Nanobody variants against a Bacteroides glutamine amidotransferase

Target, glutamine amidotransferase: MKINLLVCDWFEGTLPEFLTSFPELFYNLFDSVSATPSTYQLYDVQKGELPDKLETNELYLISGSRAGAYEQDGWIDNLRHFIRRAHRLQIKMVGICFGHQLIAQALGGKVELSPKGWGAGIRSSKVVLPRAETYFTGGEMRLFYNHNDQVVQLPAEAERIATSDFCENEGFVVGRHILCFQGHPEYTAAFAQHLLDSAHDVSPEVLKRAHDSILRDDAMGREAARWMMNLG

Starting nanobody (VHH): QLQLQESGPGLVKPSETLSLTCTVSGGSVNSVHYMWGWIRQPPGKGLEWIGHIYYKDITMYNPSLENRVTISVDTSKNQFSLKLSSVTAADTAVYYCARRGSNNPTTDHRGQGTLVTVSS

The predicted pose of the binder on its target:
């Protein structure tokens, strides 16, 4: 499959030594769930790179970012226009963390900073969308998380995938062509531990729970990726 | 652009209240998109999170300090403040004010810090 990675942040200078670049997390994820290697096209969204032609048989993934979905930077506004165009054309589109939030906002939802604080480590949510149970068997979705903002109102067209007390909208779909997660299917235990080791100015209780959760190493990133590969 | 500047006394006597103010320029403390908070670094130790305030008095404090800490916002002056009561020598540290938000759990802007010494 050809996967178009709309890279919204490169995290230069903050990556662990075992990664050459942030997109490698996605290469490793998608190649782990496919018998044949995928091909990848990268777009540096902050520098204004976006696909000109949209192909119905390709996947377009909007990555995480340190930016907030509600910010008024020009590259974010250009990405909102892209999202609306891709949706109108029923293009297969995936949003991860920031991408999940921006897709929601672009399509009429609302994103806010959560007073519940930092979502970190591996967290569990209850699956509430029946067709999601094909991929998240047992009615539970467990992903790595790293976010302060949340989608507080879904677009009218959206259906919620999963929910928890901490985060009402852990993911959503629009039609059969849009799939979004607040969590990070591309994270590994090693990457998540790297993030926790550098997070010294956050709640110690959150850090402890996040650290303990990473030790279980039971995130369902591959299950999410199987669904992404089968959109349509 | 966004700047955070700590101010307040550099010396506080034991048992008294440490009081600091952070003046924000190039942004608004009355934003629903940011938390505003305090972090400190005791001499020779790592950073310690004190707490944050969400613009309408929703606070989260480090449990180890919560009985002695108050963080508040003055929107008319575009400032937020820290009060730490009943201080001891263990509260000697460099204190930083910070903005936090968006999709990264780390501080995205931090002041230059101010040393507060608790001493007779």
């Amino acid at each position: 499959m050809k996967i178009n990675l709309l890279v919204c942040d490169w995290f230069e200078g903050t990556l662990p030594e075992f990664l050459t670049s942030f997109p490698e997390l996605f290469y490793n994820l998608f190649d782990s769930v496919s018998a044949t290697p995928s091909t990848y096209q990268l777009y540096d969204v902050q520098k204004g790179e976006l696909p000109d032609k949209l192909e119905t048989n390709e996947l377009y993934l909007i990555s995480g970012s340190r930016a907030g979905a509600y910010e008024q930077d020009g590259w974010i506004d250009n990405l909102r226009h892209f999202i609306r165009r891709a949706h109108r054309l029923q293009i297969k589109m995936v949003g991860i963390c920031f991408g999940h939030q921006l897709i929601a906002q672009a399509l009429g939802g609302k994103v806010e900073l959560s007073p519940k604080g930092w979502g970190a480590g591996i967290r569990s949510s209850k699956v509430v969308l029946p067709r999601a149970e094909t991929y998240f068997t047992g009615g539970e979705m467990r992903l790595f998380y790293n976010h302060n903002d949340q989608v507080v109102q879904l677009p009218a067209e959206a259906e919620r995938i999963a929910t928890s007390d901490f985060c009402e909208n852990e993911g959503f779909v629009v039609g059969r062509h849009i799939l979004c997660f607040q969590g990070h299917p591309e994270y590994t235990a090693a990457f998540a531990q790297h993030l926790l080791d550098s997070a010294h100015d956050v709640s110690p209780e959150v850090l402890k729970r996040a650290h303990d959760s990473i030790l279980r190493d039971d995130a369902m990133g591959r299950e999410a990726a199987r669904w992404m590969m089968n959109l349509g | 652009q966004l700047q955070l500047q700590e101010s307040g006394p550099g010396l506080v006597k034991p048992s008294e209240t440490l009081s600091l103010t952070c003046t924000v320029s190039g942004g608004s403390v009355n934003s629903v998109h940011y938390m505003w908070g305090w972090i400190r670094q005791p001499p020779g130790k790592g950073l310690e999170w004190i707490g944050h305030i969400y613009y309408k008095d929703i606070t989260m404090y480090n449990p180890s300090l919560e009985n002695r800490v108050t963080i508040s916002v003055d929107t008319s002056k575009n400032q937020f403040s820290l009060k730490l009561s009943s201080v001891t020598a263990a509260d000697t540290a460099v204190y930083y004010c910070a903005r936090r938000g968006s999709n990264n759990p780390t501080t995205d802007h931090r002041g230059q810090g101010t040393l507060v010494t608790v001493s007779s």

The site on the target consists mostly of loops. It includes Ser65 to Glu71, Val111 to Trp118, Asn146 to Asp149 and Ala199 to Glu205, along with Gln101 on a helix. Both chains are numbered sequentially, without an antibody numbering scheme. All structures and binding outcomes here are computational estimates, and none has been measured. The starting nanobody, which has no reliable pose on the target, is the first working design.

1. G101W puts a large indole into CDR3, in place of a glycine whose contacts are unknown. The variant underperforms in silico. It has no dependable pose either, so contacts cannot explain the loss.

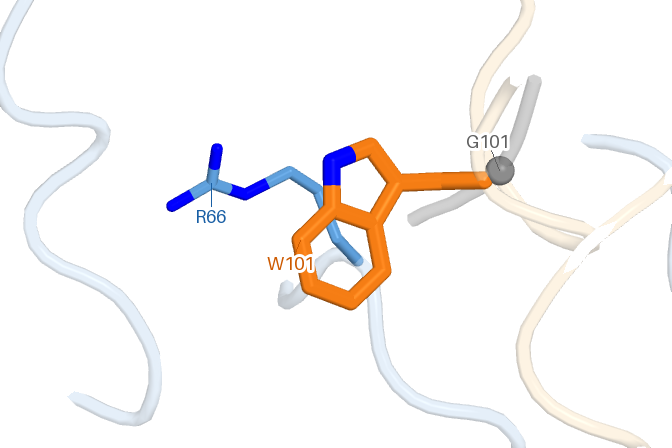
G101W near target Arg66, with the old binder laid onto the new pose, the old residue in gray, the new in orange and the target's residues in blue. The close-ups each come from a single predicted structure, whose polar contacts are dashed; the text follows the consensus of the predictions, so the two can differ.

2. N103R replaces a short CDR3 amide, which has no assignable partners, with a long, positively charged side chain. Predicted affinity decreases. The binder's placement remains uncertain, leaving it unclear whether length or charge is responsible.

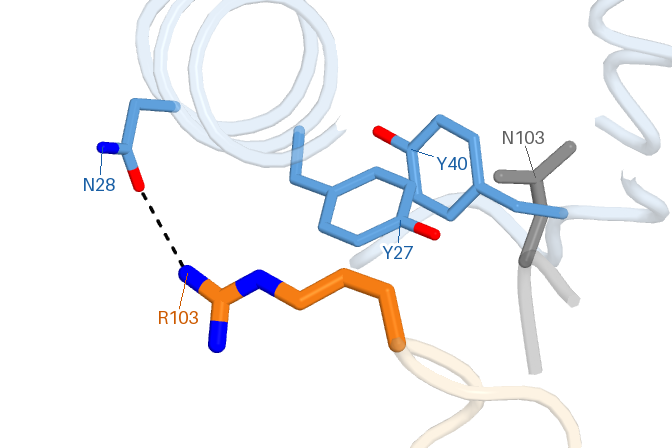
N103R with target Tyr27, Asn28 and Tyr40, the old binder overlaid on the new pose.

3. H33F exchanges a CDR1 imidazole, its contacts also undefined, for a phenyl ring. This comes out behind in the prediction. No trustworthy pose emerges, so a role for the histidine's polar nitrogens is only a guess.

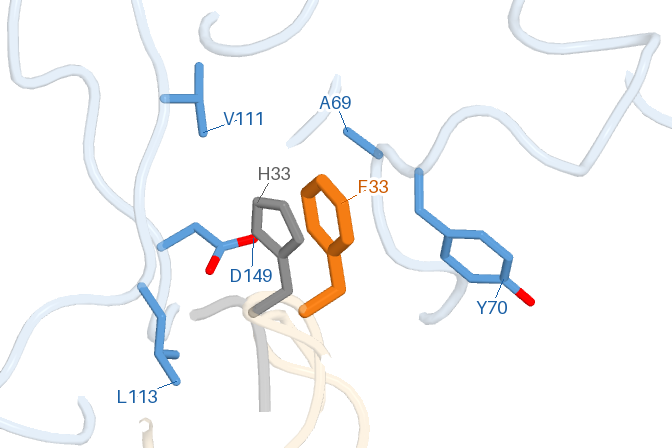
H33F among target Tyr70, Val111, Leu113 and Asp149.

4. G101Q gives the unplaced CDR3 glycine a flexible polar side chain. The modelled interaction gets weaker, and the pose stays unresolved. Since tryptophan and glutamine both lose, the loop may need glycine's small size or backbone freedom.

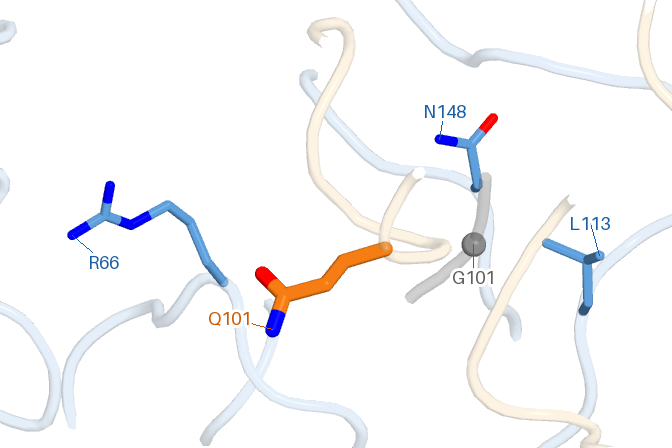
G101Q beside target Arg66, Leu113 and Asn148.

5. S102T adds a methyl branch to the next CDR3 residue, whose partners are likewise unknown. The result is a poorer predicted binder. Branching could restrict the loop, but there is no reliable geometry to check this against.

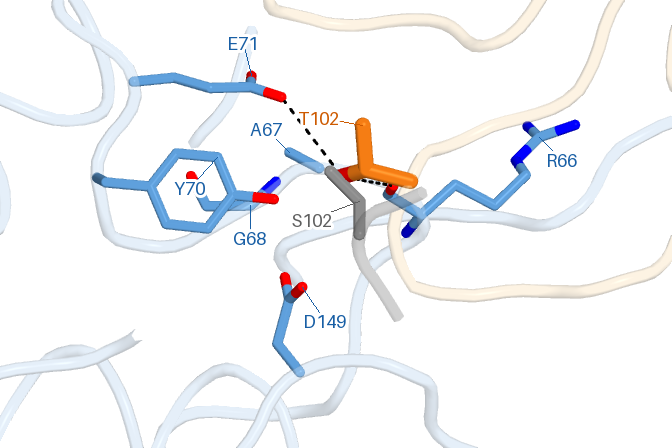
S102T with target Arg66, Ala67, Tyr70 and Glu71.

6. S102Y replaces the same serine with a residue that carries its hydroxyl on an aromatic ring. It underperforms the working design in silico, again without a settled pose. Both substitutions keep a hydroxyl and add bulk, which suggests that room is limited.

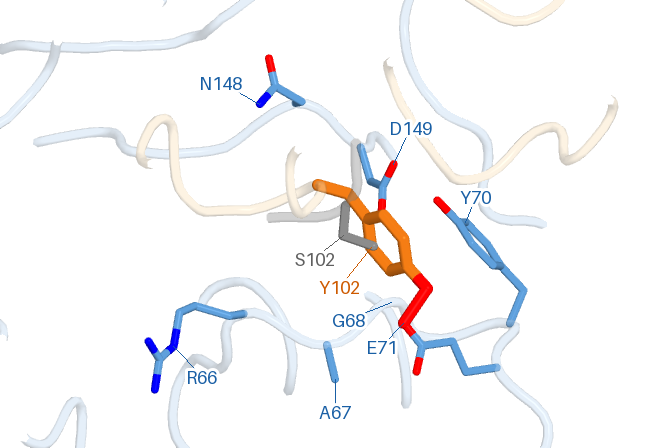
S102Y near target Ala67, Tyr70, Glu71 and Asn148.

7. N103H puts an imidazole in place of the CDR3 asparagine, whose contacts are still undetermined. Predicted affinity falls. The model cannot place this variant with confidence and offers no structural explanation.

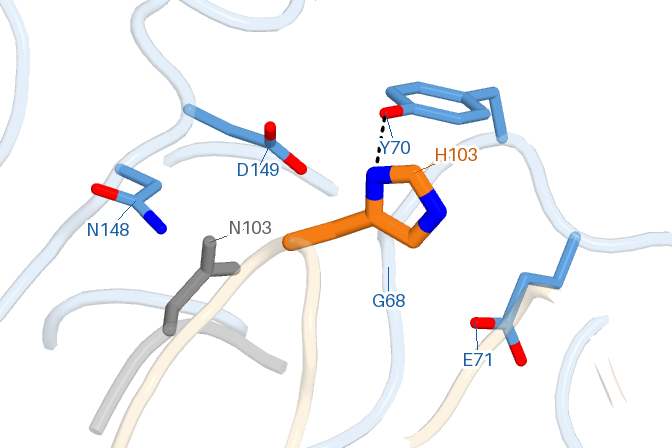
N103H with target Tyr70, Glu71, Asn148 and Asp149, the old binder superimposed on the new pose.

8. M60R turns a CDR2 methionine with no known partners into arginine. The modelled interaction gets stronger, and this becomes the working design. The binder now has a defined pose, with its Arg60 lying against target Lys116. Both are positive, so this is no salt bridge. Arginine may pack through its aliphatic stem while its tip suits polar surroundings better than methionine does.

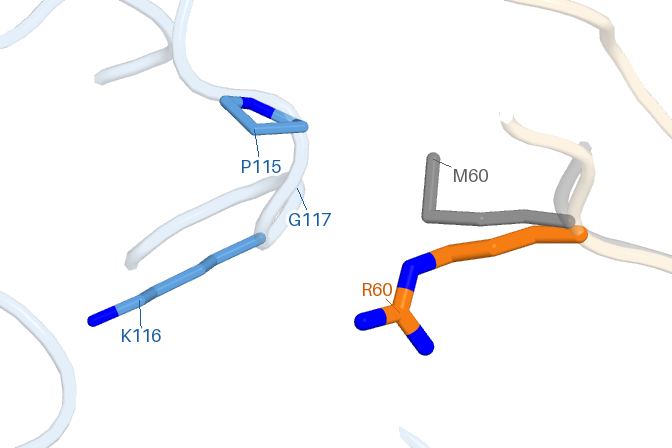
M60R alongside target Pro115, Lys116 and Gly117.

9. N103Q lengthens binder Asn103 by one methylene. In the working design, this asparagine makes a backbone-to-backbone hydrogen bond with target Arg66, bonds to Gln101 and the backbones of Ala67 and Asp149, and rests against His147 and Asp149. The variant comes out behind in the prediction and loses its defined pose. The amide is retained, so the network probably depends on its exact reach.

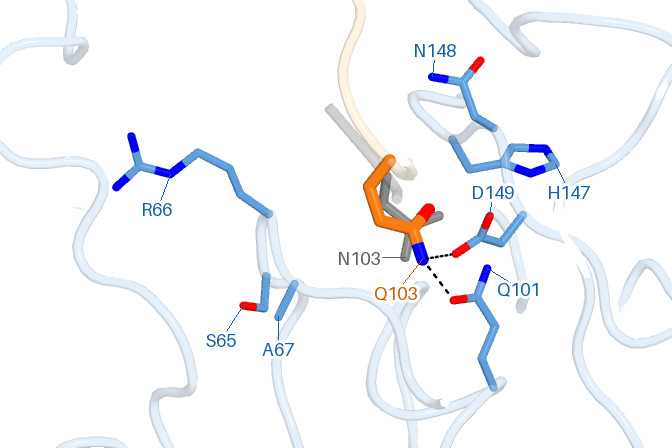
N103Q amid target Arg66, Ala67, Gln101, His147 and Asp149.

10. H33A removes the ring of binder His33, a residue that leans on target Tyr70 and hydrogen-bonds to it through its own backbone. Predicted affinity decreases sharply, and the placement becomes unreliable. Alanine keeps the backbone, so the ring's packing likely matters. The earlier loss with phenylalanine suggests that not just any ring will do.

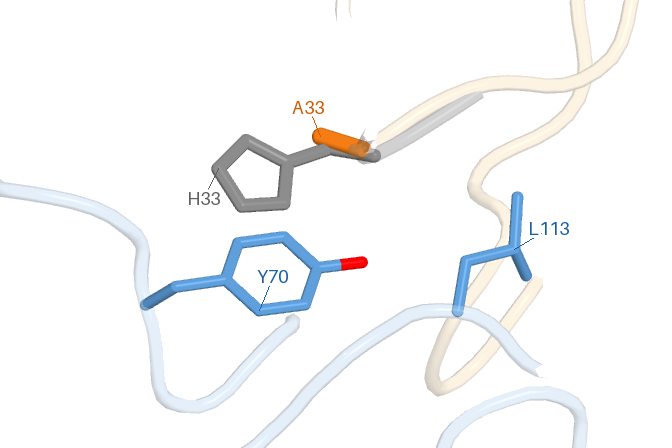
H33A with target Tyr70 and Leu113, the variant laid onto the earlier design's pose.

11. S102G strips the side chain from binder Ser102, which touches target Ala67, hydrogen-bonds to Glu71 and uses its backbone to bond to Asn148. The variant outperforms the working design in silico and is carried forward with M60R. Gly102 gives up the Ala67 and Glu71 contacts, keeps the Asn148 bond and adds a backbone bond to target Tyr70. Elsewhere, framework Pro63 now meets target Glu205. Glycine plausibly lets the loop settle closer, consistent with the losses for bulkier threonine and tyrosine.

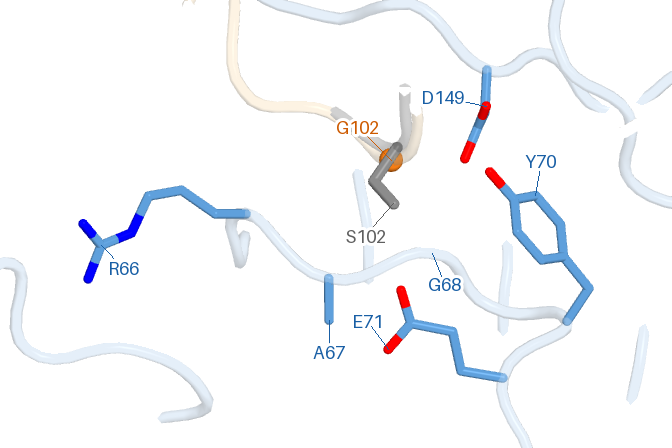
S102G next to target Ala67, Gly68, Tyr70 and Glu71.

12. N103I substitutes a branched hydrocarbon for binder Asn103, which holds its earlier contacts and now also bonds to the backbone of target Asn148. This is a far poorer predicted binder, with no credible pose. Isoleucine's side chain cannot hydrogen-bond. Taken with arginine, histidine and glutamine, it implies that the position needs both asparagine's polarity and its shape.

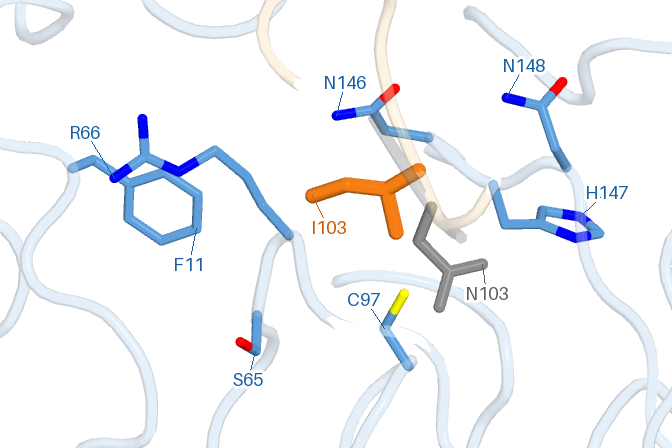
N103I with target Ser65, Arg66, Cys97, His147 and Asn148.

13. Y34W enlarges a CDR1 aromatic residue that only grazes target Leu113. The modelled interaction weakens, and the working design stays M60R+S102G. Trp34 makes the same marginal contact, so the interface contacts do not account for the difference.

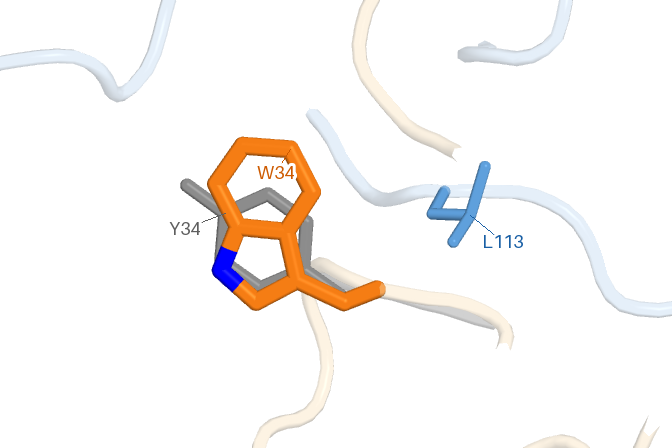
Y34W near target Leu113.

14. M35S replaces CDR1 Met35, which sits against target Leu113, with a small polar residue. Predicted affinity increases greatly, and the mutation is kept. Ser35 hardly reaches Leu113, but binder Val32 gains a backbone-to-backbone hydrogen bond with that leucine, and binder Tyr54 comes to rest on target Ser114. The likely reason is that methionine's bulk holds CDR1 away from the target strand, while serine lets the main chains meet.

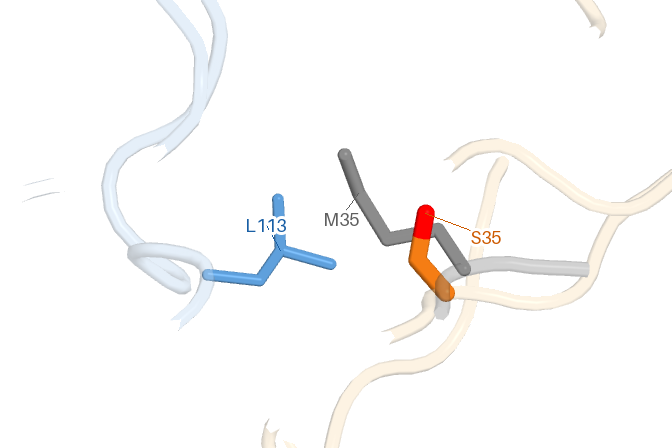
M35S beside target Leu113.

The best design overall is M35S+M60R+S102G. It comes out far ahead of the start in the prediction, and its interface is modelled with confidence.

Final sequence: QLQLQESGPGLVKPSETLSLTCTVSGGSVNSVHYSWGWIRQPPGKGLEWIGHIYYKDITRYNPSLENRVTISVDTSKNQFSLKLSSVTAADTAVYYCARRGGNNPTTDHRGQGTLVTVSS

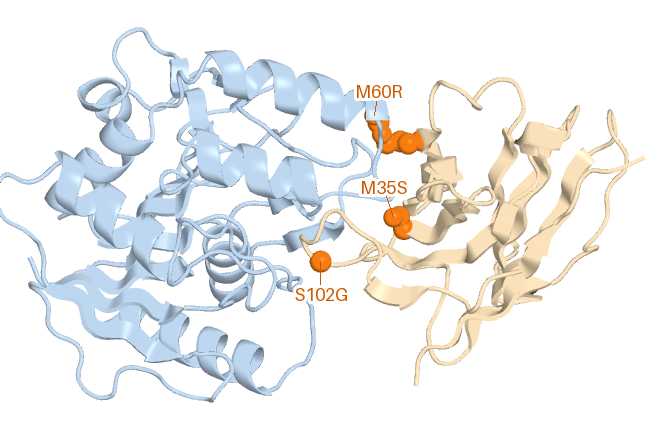
The whole final complex, with the target in pale blue, the binder in pale orange and the side chains that differ from the start as orange spheres.

Against this target, the predictions favor close backbone contact around a precise polar anchor. That anchor is binder Asn103, which hydrogen-bonds to target Gln101 and the backbones of Arg66, Ala67, Asn148 and Asp149. They also favor glycine at binder positions 101 and 102, histidine at 33 against target Tyr70, and arginine at 60 against target Lys116. A small side chain at 35 appears to let binder Val32 pair with target Leu113.

Other contacts contribute to the modelled interface but are untested by mutation. Binder Tyr54 and Ile58 cover target Pro115, and binder Pro105 meets target Trp118. Framework Trp49 lies along target Asp201 to Pro204, while binder Arg100 and Thr107 hydrogen-bond to Asp201.

The predictions argue against adding bulk at binder positions 101 and 102, enlarging Tyr34 to tryptophan, or replacing His33 or Asn103, even with a similar side chain.